# Side-chain replacements in an antibody Fv modelled against a Lysobacter HicB-like protein

Target, a HicB-like antitoxin domain-containing protein from Lysobacter: MQYFAFVERDANRRYSITLPDFPGCVTEATSLSGITDAAQQAVSVHLARCVTPLGKPLRAEMLPPSFDTREGYWMLVDMAPVIETYPPGVGW

Starting Fv: VH: QVQLVQSGAEVKKPGASVKVSCKASGFTSGSRRIHWVRQAPGQRLEWMGWIRLSDGDTIYDAKFQGRVTITRDTSASTAYMELSSLRSEDTAVYYCARYDVAIEELDVWGQGTLVTVSS VL: DIVMTQSPDSLAVSLGERATINCKSSQSLSSNYPYGDYLAWYQQKPGQPPKLLIYWTSIRASGVPDRFSGSGSGTDFTLTISSLQAEDVAVYYCKQSLNKHTFGGGTKVEIK

A model of the two together, with the target as the first chain:
Amino acid sequence: MQYFAFVERDANRRYSITLPDFPGCVTEATSLSGITDAAQQAVSVHLARCVTPLGKPLRAEMLPPSFDTREGYWMLVDMAPVIETYPPGVGW
Amino acid sequence: QVQLVQSGAEVKKPGASVKVSCKASGFTSGSRRIHWVRQAPGQRLEWMGWIRLSDGDTIYDAKFQGRVTITRDTSASTAYMELSSLRSEDTAVYYCARYDVAIEELDVWGQGTLVTVSS
Amino acid sequence: DIVMTQSPDSLAVSLGERATINCKSSQSLSSNYPYGDYLAWYQQKPGQPPKLLIYWTSIRASGVPDRFSGSGSGTDFTLTISSLQAEDVAVYYCKQSLNKHTFGGGTKVEIK
């Protein structure tokens, strides 16, 4: 299960990570190698707070068009570790 | 702690120019945009434009195109807004604001700079 | 340009009662993004800069009390304060960000 993450590096080598599939889900990482873990942790916290069912990943054409004017790049993040901690049967 | 601190109030005559500074402190802002928004007394907020601090790229609202110039000094973590050919209707509080890429909105605002244009 | 129209211009509400503010845009603020439209709400108290309350139509900014909620879609949007507190006396602005940035005319909220 792959979700888009938009990554922007600031002047102090911190990475801002935005996850459009989870509105308001924002986080940072201090290294490239930490981006996936930071994104997974932020989504885990987000899901615990909002009780929103995990939907299908957005397709590229569904991403917010405002990102076209931002300086950064898209990457895919696997959310399988987050989903595995989600209680089965919630939302059946 | 993230702050935007603006230069002090200014009094100008019609036809003059004004340059307002906006210094960022307590955060990393090299790749972020600084927006400028003004508010005339008793009026709505009016967006003027932005600058991206990393490369100096700018966008201006058409109303201000040709009169506004937004610049930056990355070594001082400071943005500047210069408005030329001032008129009495340019009397307003001028704000700078940080565009937070994570929420795509203006999350940190400067304290405002009153610019008074009178003859 | 997208025109933003707020109603009412002013509103007097008793403490603990519901305040409702409407915002209408001249064009749809929707895109292919399914989780919200390009609409935000700001609070401004006298002598202070604006403060972000709501973005993406309904998402509360960090530190904003849950008595503030946003709703709507397309061209019609609402800010609701479910139980008005004394510190909520302010002017409230909607803002679109689909094409540049345009603020509404503001709604002054006072205690009755």

The site spanned target loops around Pro20–Gly24 and Leu58–Glu71, with neighbouring strands. Initially, VL CDR-L1 lay against a largely nonpolar patch formed by target Pro20, Pro23, Leu58, Met62 and Pro64, while VH formed salt bridges with target Arg70 and Glu71. Numbering is sequential along each chain. All structures and binding effects were computed rather than measured, and may be mistaken.

## Step 1: VH R52W/VL Y35N

With VH R52W/VL Y35N, predicted binding was far weaker, and the starting Fv remained the working design. VH Arg52 had formed a salt bridge with target Glu71, and VL Tyr35 had rested against target Asp21, Pro23 and Leu58. The variant could not be placed reliably; lost charge, lost ring surface or both may have been responsible.

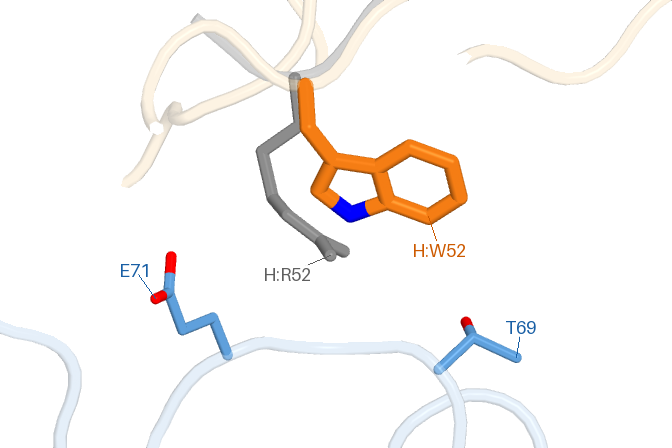
VH R52W overlaid on the earlier pose near target Thr69 and Glu71, with the old side chain gray, the new orange and target residues blue. Throughout, dashed lines are the polar contacts of just the one model drawn; some don't hold up in repeat predictions, and the text doesn't count them.

## Step 2: VH G30A/V101I

VH G30A/V101I was superior by the score and became the working design. Ala30 grazed target Asp10, where glycine had made no steady contact. Ile101 kept valine's backbone hydrogen bond to target Arg70 and also packed against that residue. The added nonpolar surface may have helped, but neither replacement was tested alone.

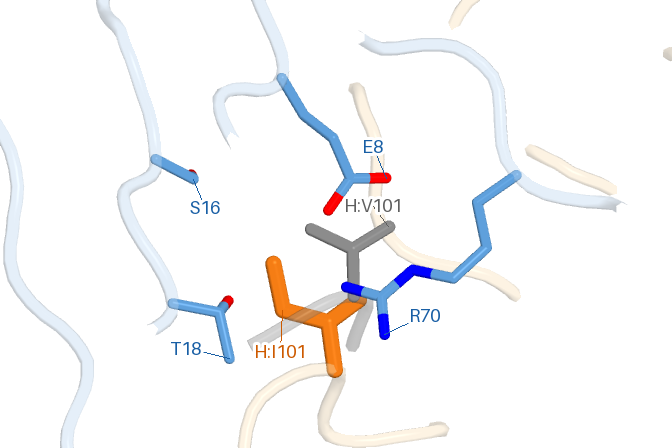
VH V101I with target Glu8, Ser16, Thr18 and Arg70.

## Step 3: VH R52V/VL Y33N

VH R52V/VL Y33N was much less likely to bind, by the model, and was discarded. No dependable pose emerged. Valine could not reproduce the VH Arg52 salt bridge to target Glu71. VL Tyr33 had hydrogen-bonded to the target Pro20 backbone and packed against Pro20, Leu58 and Pro64, a span probably too wide for asparagine.

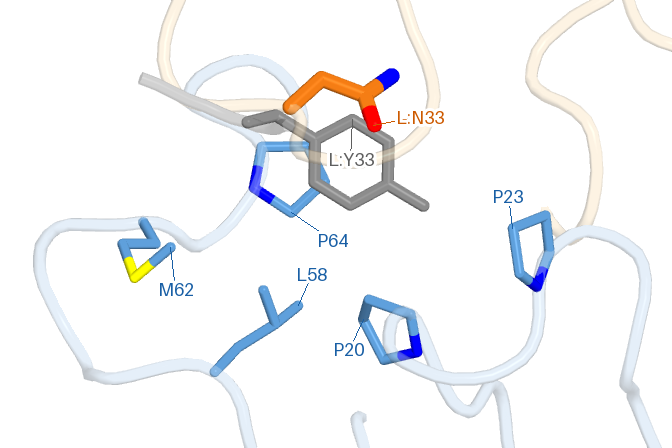
VL Y33N overlaid on the earlier pose near target Pro20, Pro23, Leu58, Met62 and Pro64.

## Step 4: VL P34E

VL P34E gave much lower predicted affinity and was rejected. Pro34 had sat against target Leu58 and Met62, whereas the variant had no well-defined pose. A carboxylate suits such nonpolar neighbours poorly, and removing proline may also have loosened CDR-L1.

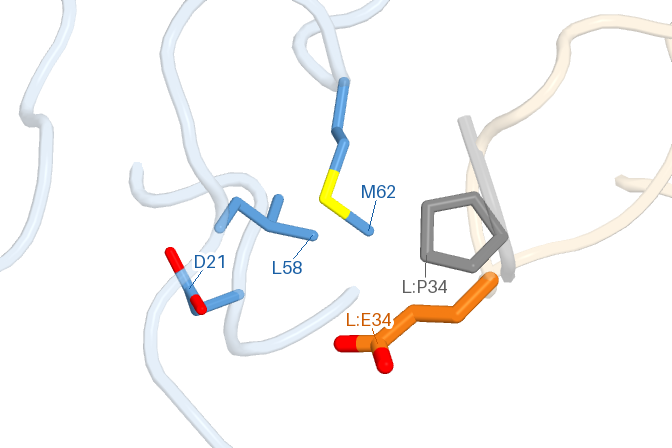
VL P34E overlaid on the earlier pose near target Asp21, Leu58 and Met62.

## Step 5: VH E104I/VL P34I

For VH E104I/VL P34I, predicted binding was far weaker, and the pair was dropped. VH Glu104 had hydrogen-bonded to target Ser66, packed against Phe67 and paired with Arg70; isoleucine supports neither polar interaction. VL Ile34 preserved nonpolar character but lacked proline's ring. The complex was too uncertain to apportion the loss.

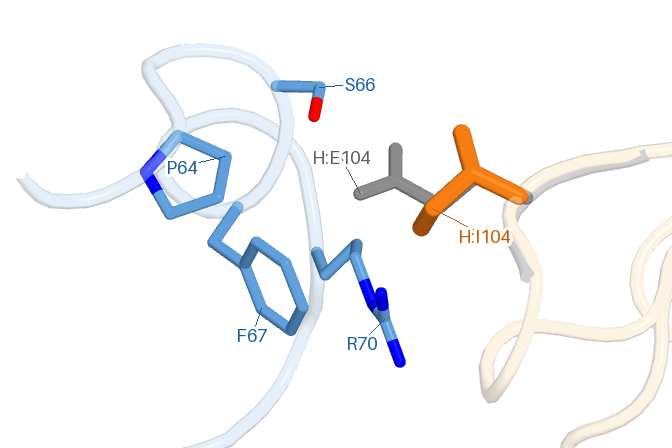
VH E104I overlaid on the earlier pose near target Pro64, Ser66, Phe67 and Arg70.

## Step 6: VH I101W

VH I101W was greatly inferior by the score, so isoleucine stayed. Ile101 had met target Arg70 through both packing and a backbone hydrogen bond, but tryptophan yielded no credible pose. Since valine and isoleucine were both accommodated, the indole was probably too bulky.

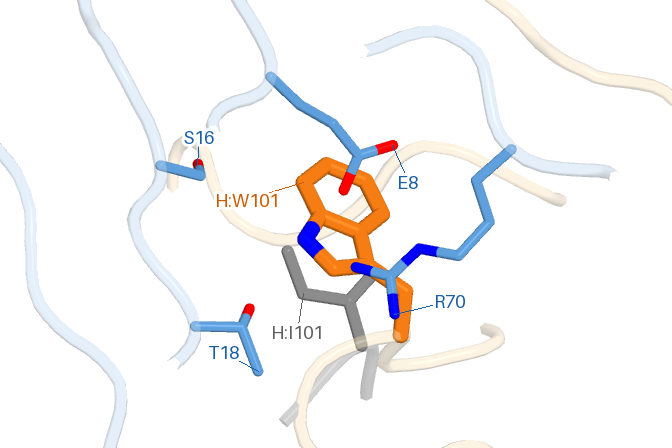
VH I101W with target Glu8, Ser16, Thr18 and Arg70.

## Step 7: VH E105A

With VH E105A, predicted affinity was higher, and the replacement was kept. Neither side chain contacted the target steadily, but the interface rearranged. VH Arg52 gained a salt bridge to target Asp68 while approaching the like-charged Arg70. VH Ile101 exchanged its contacts with target Arg70 for packing on Phe67, and VH Ala102 left target Val26. The benefit was presumably indirect, perhaps from reseating CDR-H3 or removing negative charge from an Fv facing several target acids.

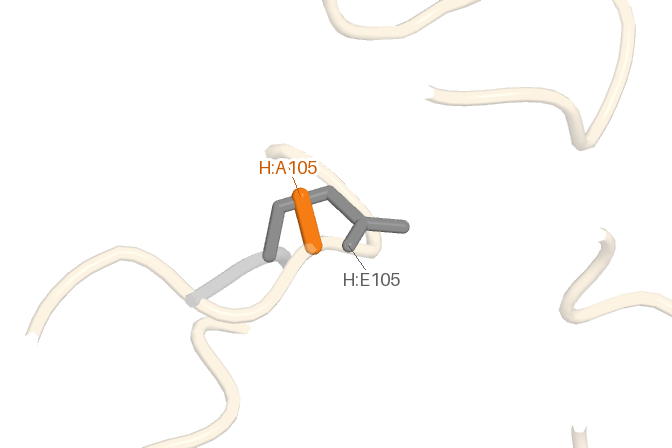
VH E105A, with no target residue close enough to draw.

## Step 8: VH A30G/Y99F

VH A30G/Y99F was more likely to bind, by the model, and was carried forward. Ala30 had by then been brushing target Ser16 and Val26; the restored glycine brushed Glu8 and Ser16. Phe99 lightly touched target Ser66, where tyrosine had made no steady contact. These marginal changes did not explain the gain or identify its source.

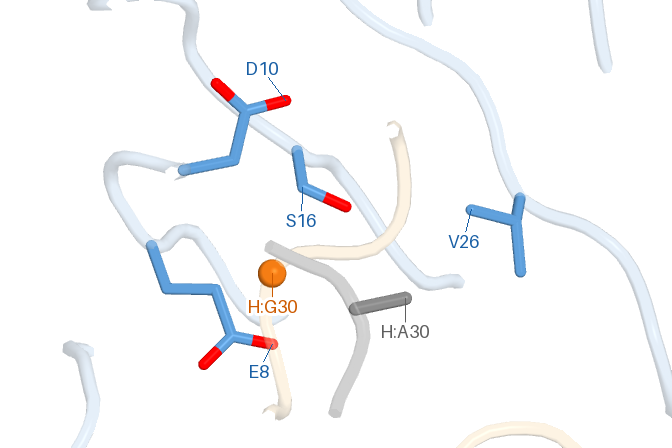
VH A30G with target Glu8, Asp10, Ser16 and Val26.

## Step 9: VH T28D/E104K

VH T28D/E104K made predicted binding much weaker and was not retained. Thr28 had lain just within reach of target Asp10 and Glu28, which might repel an aspartate. Glu104 had hydrogen-bonded to target Ser66, and lysine reversed its charge. Either effect was plausible, but no reliable pose was available to distinguish them.

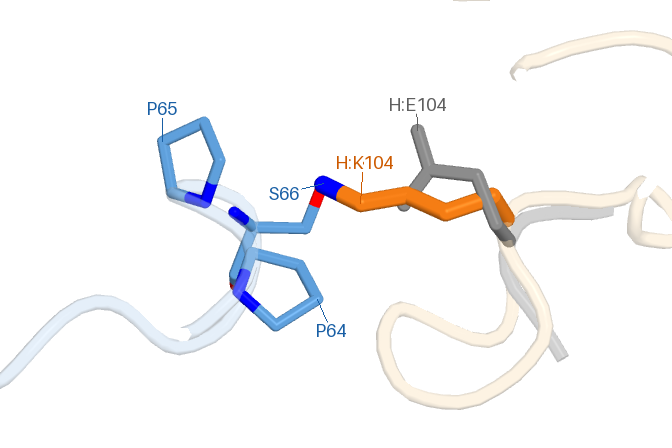
VH E104K overlaid on the earlier pose near target Pro64, Pro65 and Ser66.

## Step 10: VH S54T/VL N32V

VH S54T/VL N32V proved far inferior by the score, leaving the working design unchanged. The variant's placement was uncertain. VH Ser54 had only skimmed target Glu71, and threonine preserved its hydroxyl. VL Asn32 had hydrogen-bonded to the target Glu61 backbone, which a valine side chain cannot do. That loss seemed the likelier cause, although it was not isolated.

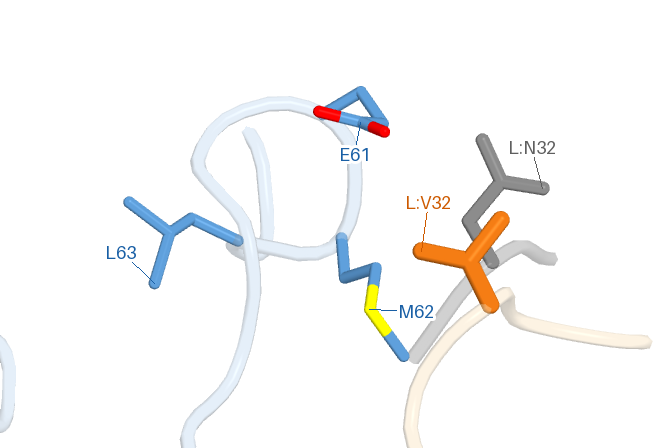
VL N32V overlaid on the earlier pose near target Glu61, Met62 and Leu63.

## Step 11: VL P34Y

For VL P34Y, predicted affinity was far lower, and proline was retained. Its packing against target Leu58 and Met62 gave way to an ill-defined complex. Together with the glutamate and isoleucine variants, this suggested a need for proline's compact shape or backbone restraint.

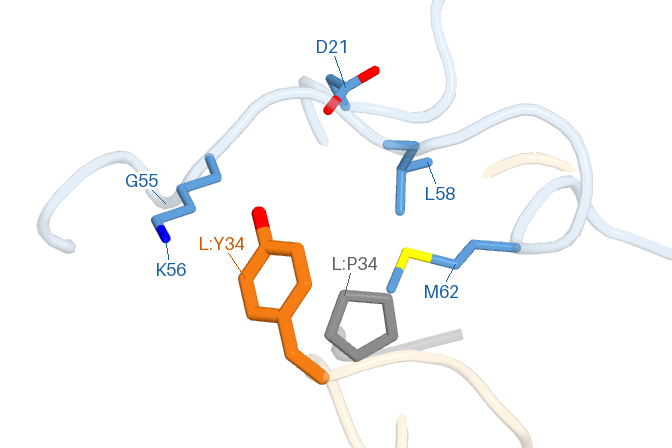
VL P34Y with target Asp21, Gly55, Lys56, Leu58 and Met62.

## Step 12: VH G30P/VL Y33N

VH G30P/VL Y33N was far less likely to bind, by the model, and was set aside without a trustworthy pose. VH Gly30 had grazed target Glu8 and Ser16; proline would constrain that backbone and remove its NH. VL Y33N again removed the ring that had packed against target Pro20, Leu58 and Pro64. Two poor results implicated it, though both included a second replacement.

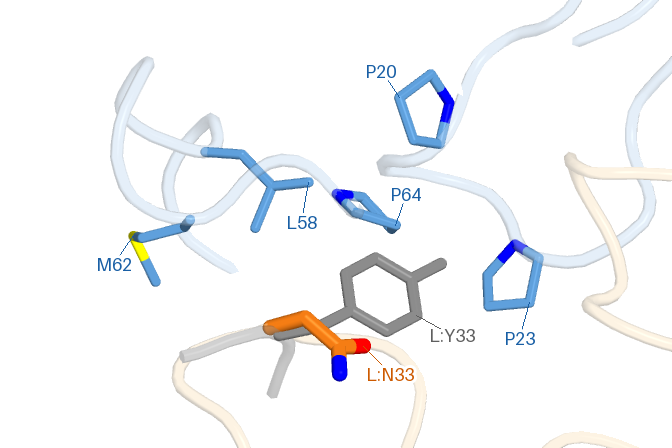
VL Y33N overlaid on the earlier pose near target Pro20, Pro23, Leu58, Met62 and Pro64.

## Step 13: VL S31G

With VL S31G, predicted binding was stronger, and the variant became the working design. Neither serine nor glycine made steady target contact at this stage. Elsewhere, VH Arg33 gained packing on target Glu71, and VH Ala102 formed a backbone-to-backbone hydrogen bond with target Gly24. VL Tyr35 and Tyr55 lost packing on target Leu58 and Gly24, respectively. Glycine's flexibility may have let the Fv settle differently.

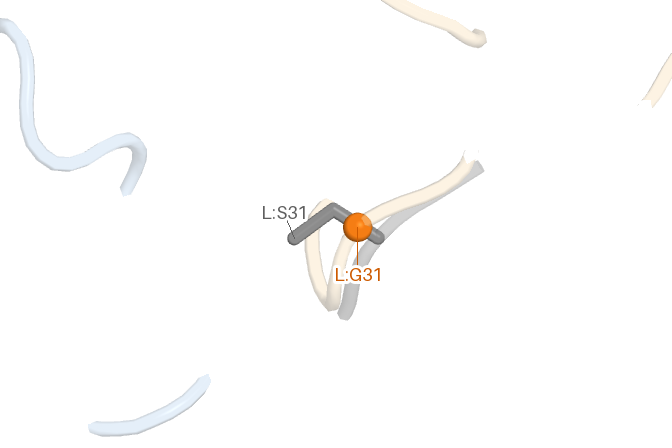
VL S31G, with no target residue close enough to draw.

## Step 14: VH R32L/R33P

VH R32L/R33P was inferior by the score and was not adopted. Arg32 had hydrogen-bonded to the target Arg9 backbone and packed against Asp10. Arg33 had bonded to the target Ser66 backbone and formed a salt bridge with Glu71. Both new residues packed on target Arg70 instead. VH Trp50 and Arg52 gained contacts with target Thr69, and VH Ser54 with Glu71, but the VH Arg52 bridge to target Asp68 and the VH Gly30 bond to target Ser16 disappeared. The gains apparently could not offset the lost polar network.

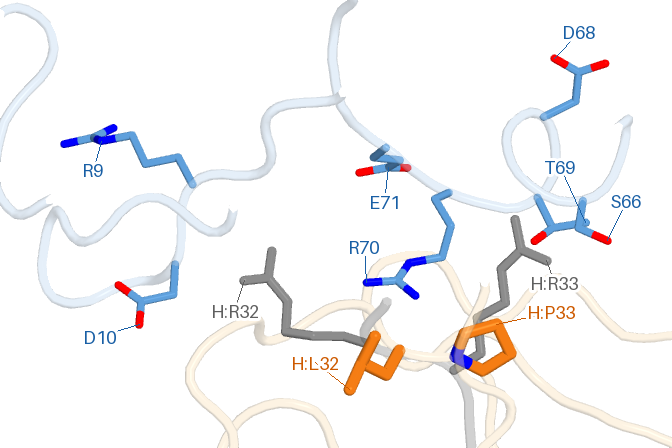
VH R32L/R33P with target Arg9, Asp10, Ser66, Asp68, Thr69, Arg70 and Glu71.

## Step 15: VH S31G/VL Y55R

VH S31G/VL Y55R lowered predicted affinity and was rejected. VH Gly31 made a backbone hydrogen bond to target Glu8, where serine had lacked steady contact. The VL framework residue Arg55, like tyrosine, only skirted target Pro23 and Gly24, and found no charge partner. VH Ala102 gained packing on target Thr18 but lost its bond to Gly24, while VH Arg33 lost packing on target Ser66. These losses may have outweighed the gains.

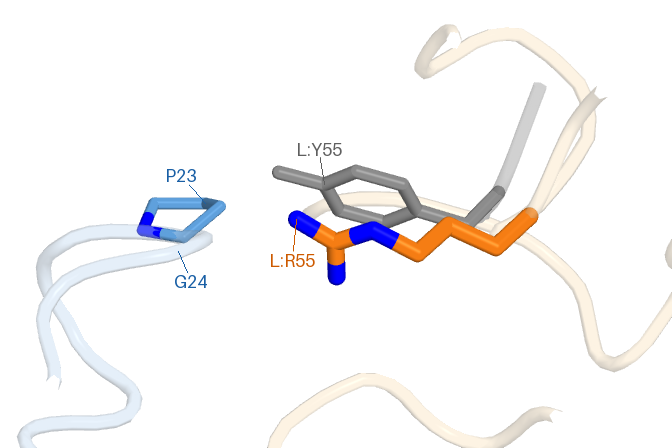
VL Y55R with target Pro23 and Gly24.

## The resulting design and what the target favored

The best design came from step 13 and carried VH Y99F/V101I/E105A and VL S31G. It was far superior to the starting Fv by the score, with a confidently modelled interface.

Final Fv: VH: QVQLVQSGAEVKKPGASVKVSCKASGFTSGSRRIHWVRQAPGQRLEWMGWIRLSDGDTIYDAKFQGRVTITRDTSASTAYMELSSLRSEDTAVYYCARFDIAIEALDVWGQGTLVTVSS VL: DIVMTQSPDSLAVSLGERATINCKSSQSLSGNYPYGDYLAWYQQKPGQPPKLLIYWTSIRASGVPDRFSGSGSGTDFTLTISSLQAEDVAVYYCKQSLNKHTFGGGTKVEIK

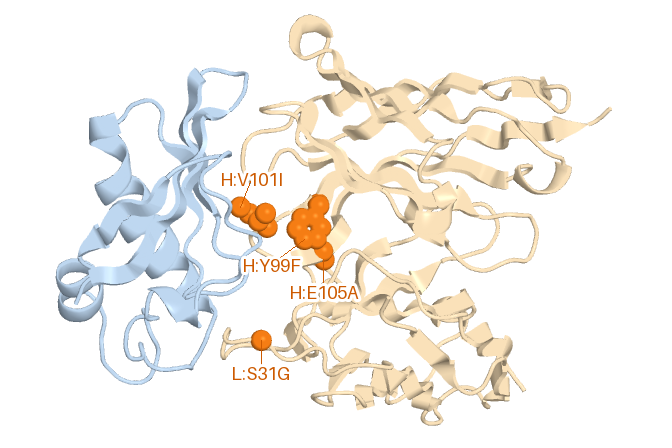
The final complex, with the target pale blue, the Fv pale orange and side chains differing from the start as orange spheres.

The predictions favored rings against the target's proline-rich nonpolar patch: VL Tyr33, Pro34 and Tyr35, flanked by VL Trp56 on target Pro64 and VL Ile59 on Pro23. Beside them, VL Asn32 supplied a hydrogen bond to the target Glu61 backbone.

On the polar side, they favored arginine at VH 32, 33 and 52, facing target Asp10, Asp68 and Glu71. VH Asp57 paired with target Arg70, and VH Glu104 and Thr28 hydrogen-bonded to target Ser66 and Glu28, respectively. VH 101 suited a medium-sized aliphatic side chain against target Phe6, Ser66 and Phe67. Small residues were preferred at VH 105 and VL 31, neither of which contacted the target steadily.

The clearest changes to avoid were tryptophan at VH 101 and glutamate or tyrosine at VL 34. Paired replacements also argued, less directly, against removing the CDR-L1 tyrosines, the interfacial VH arginines, VH Glu104 or VL Asn32.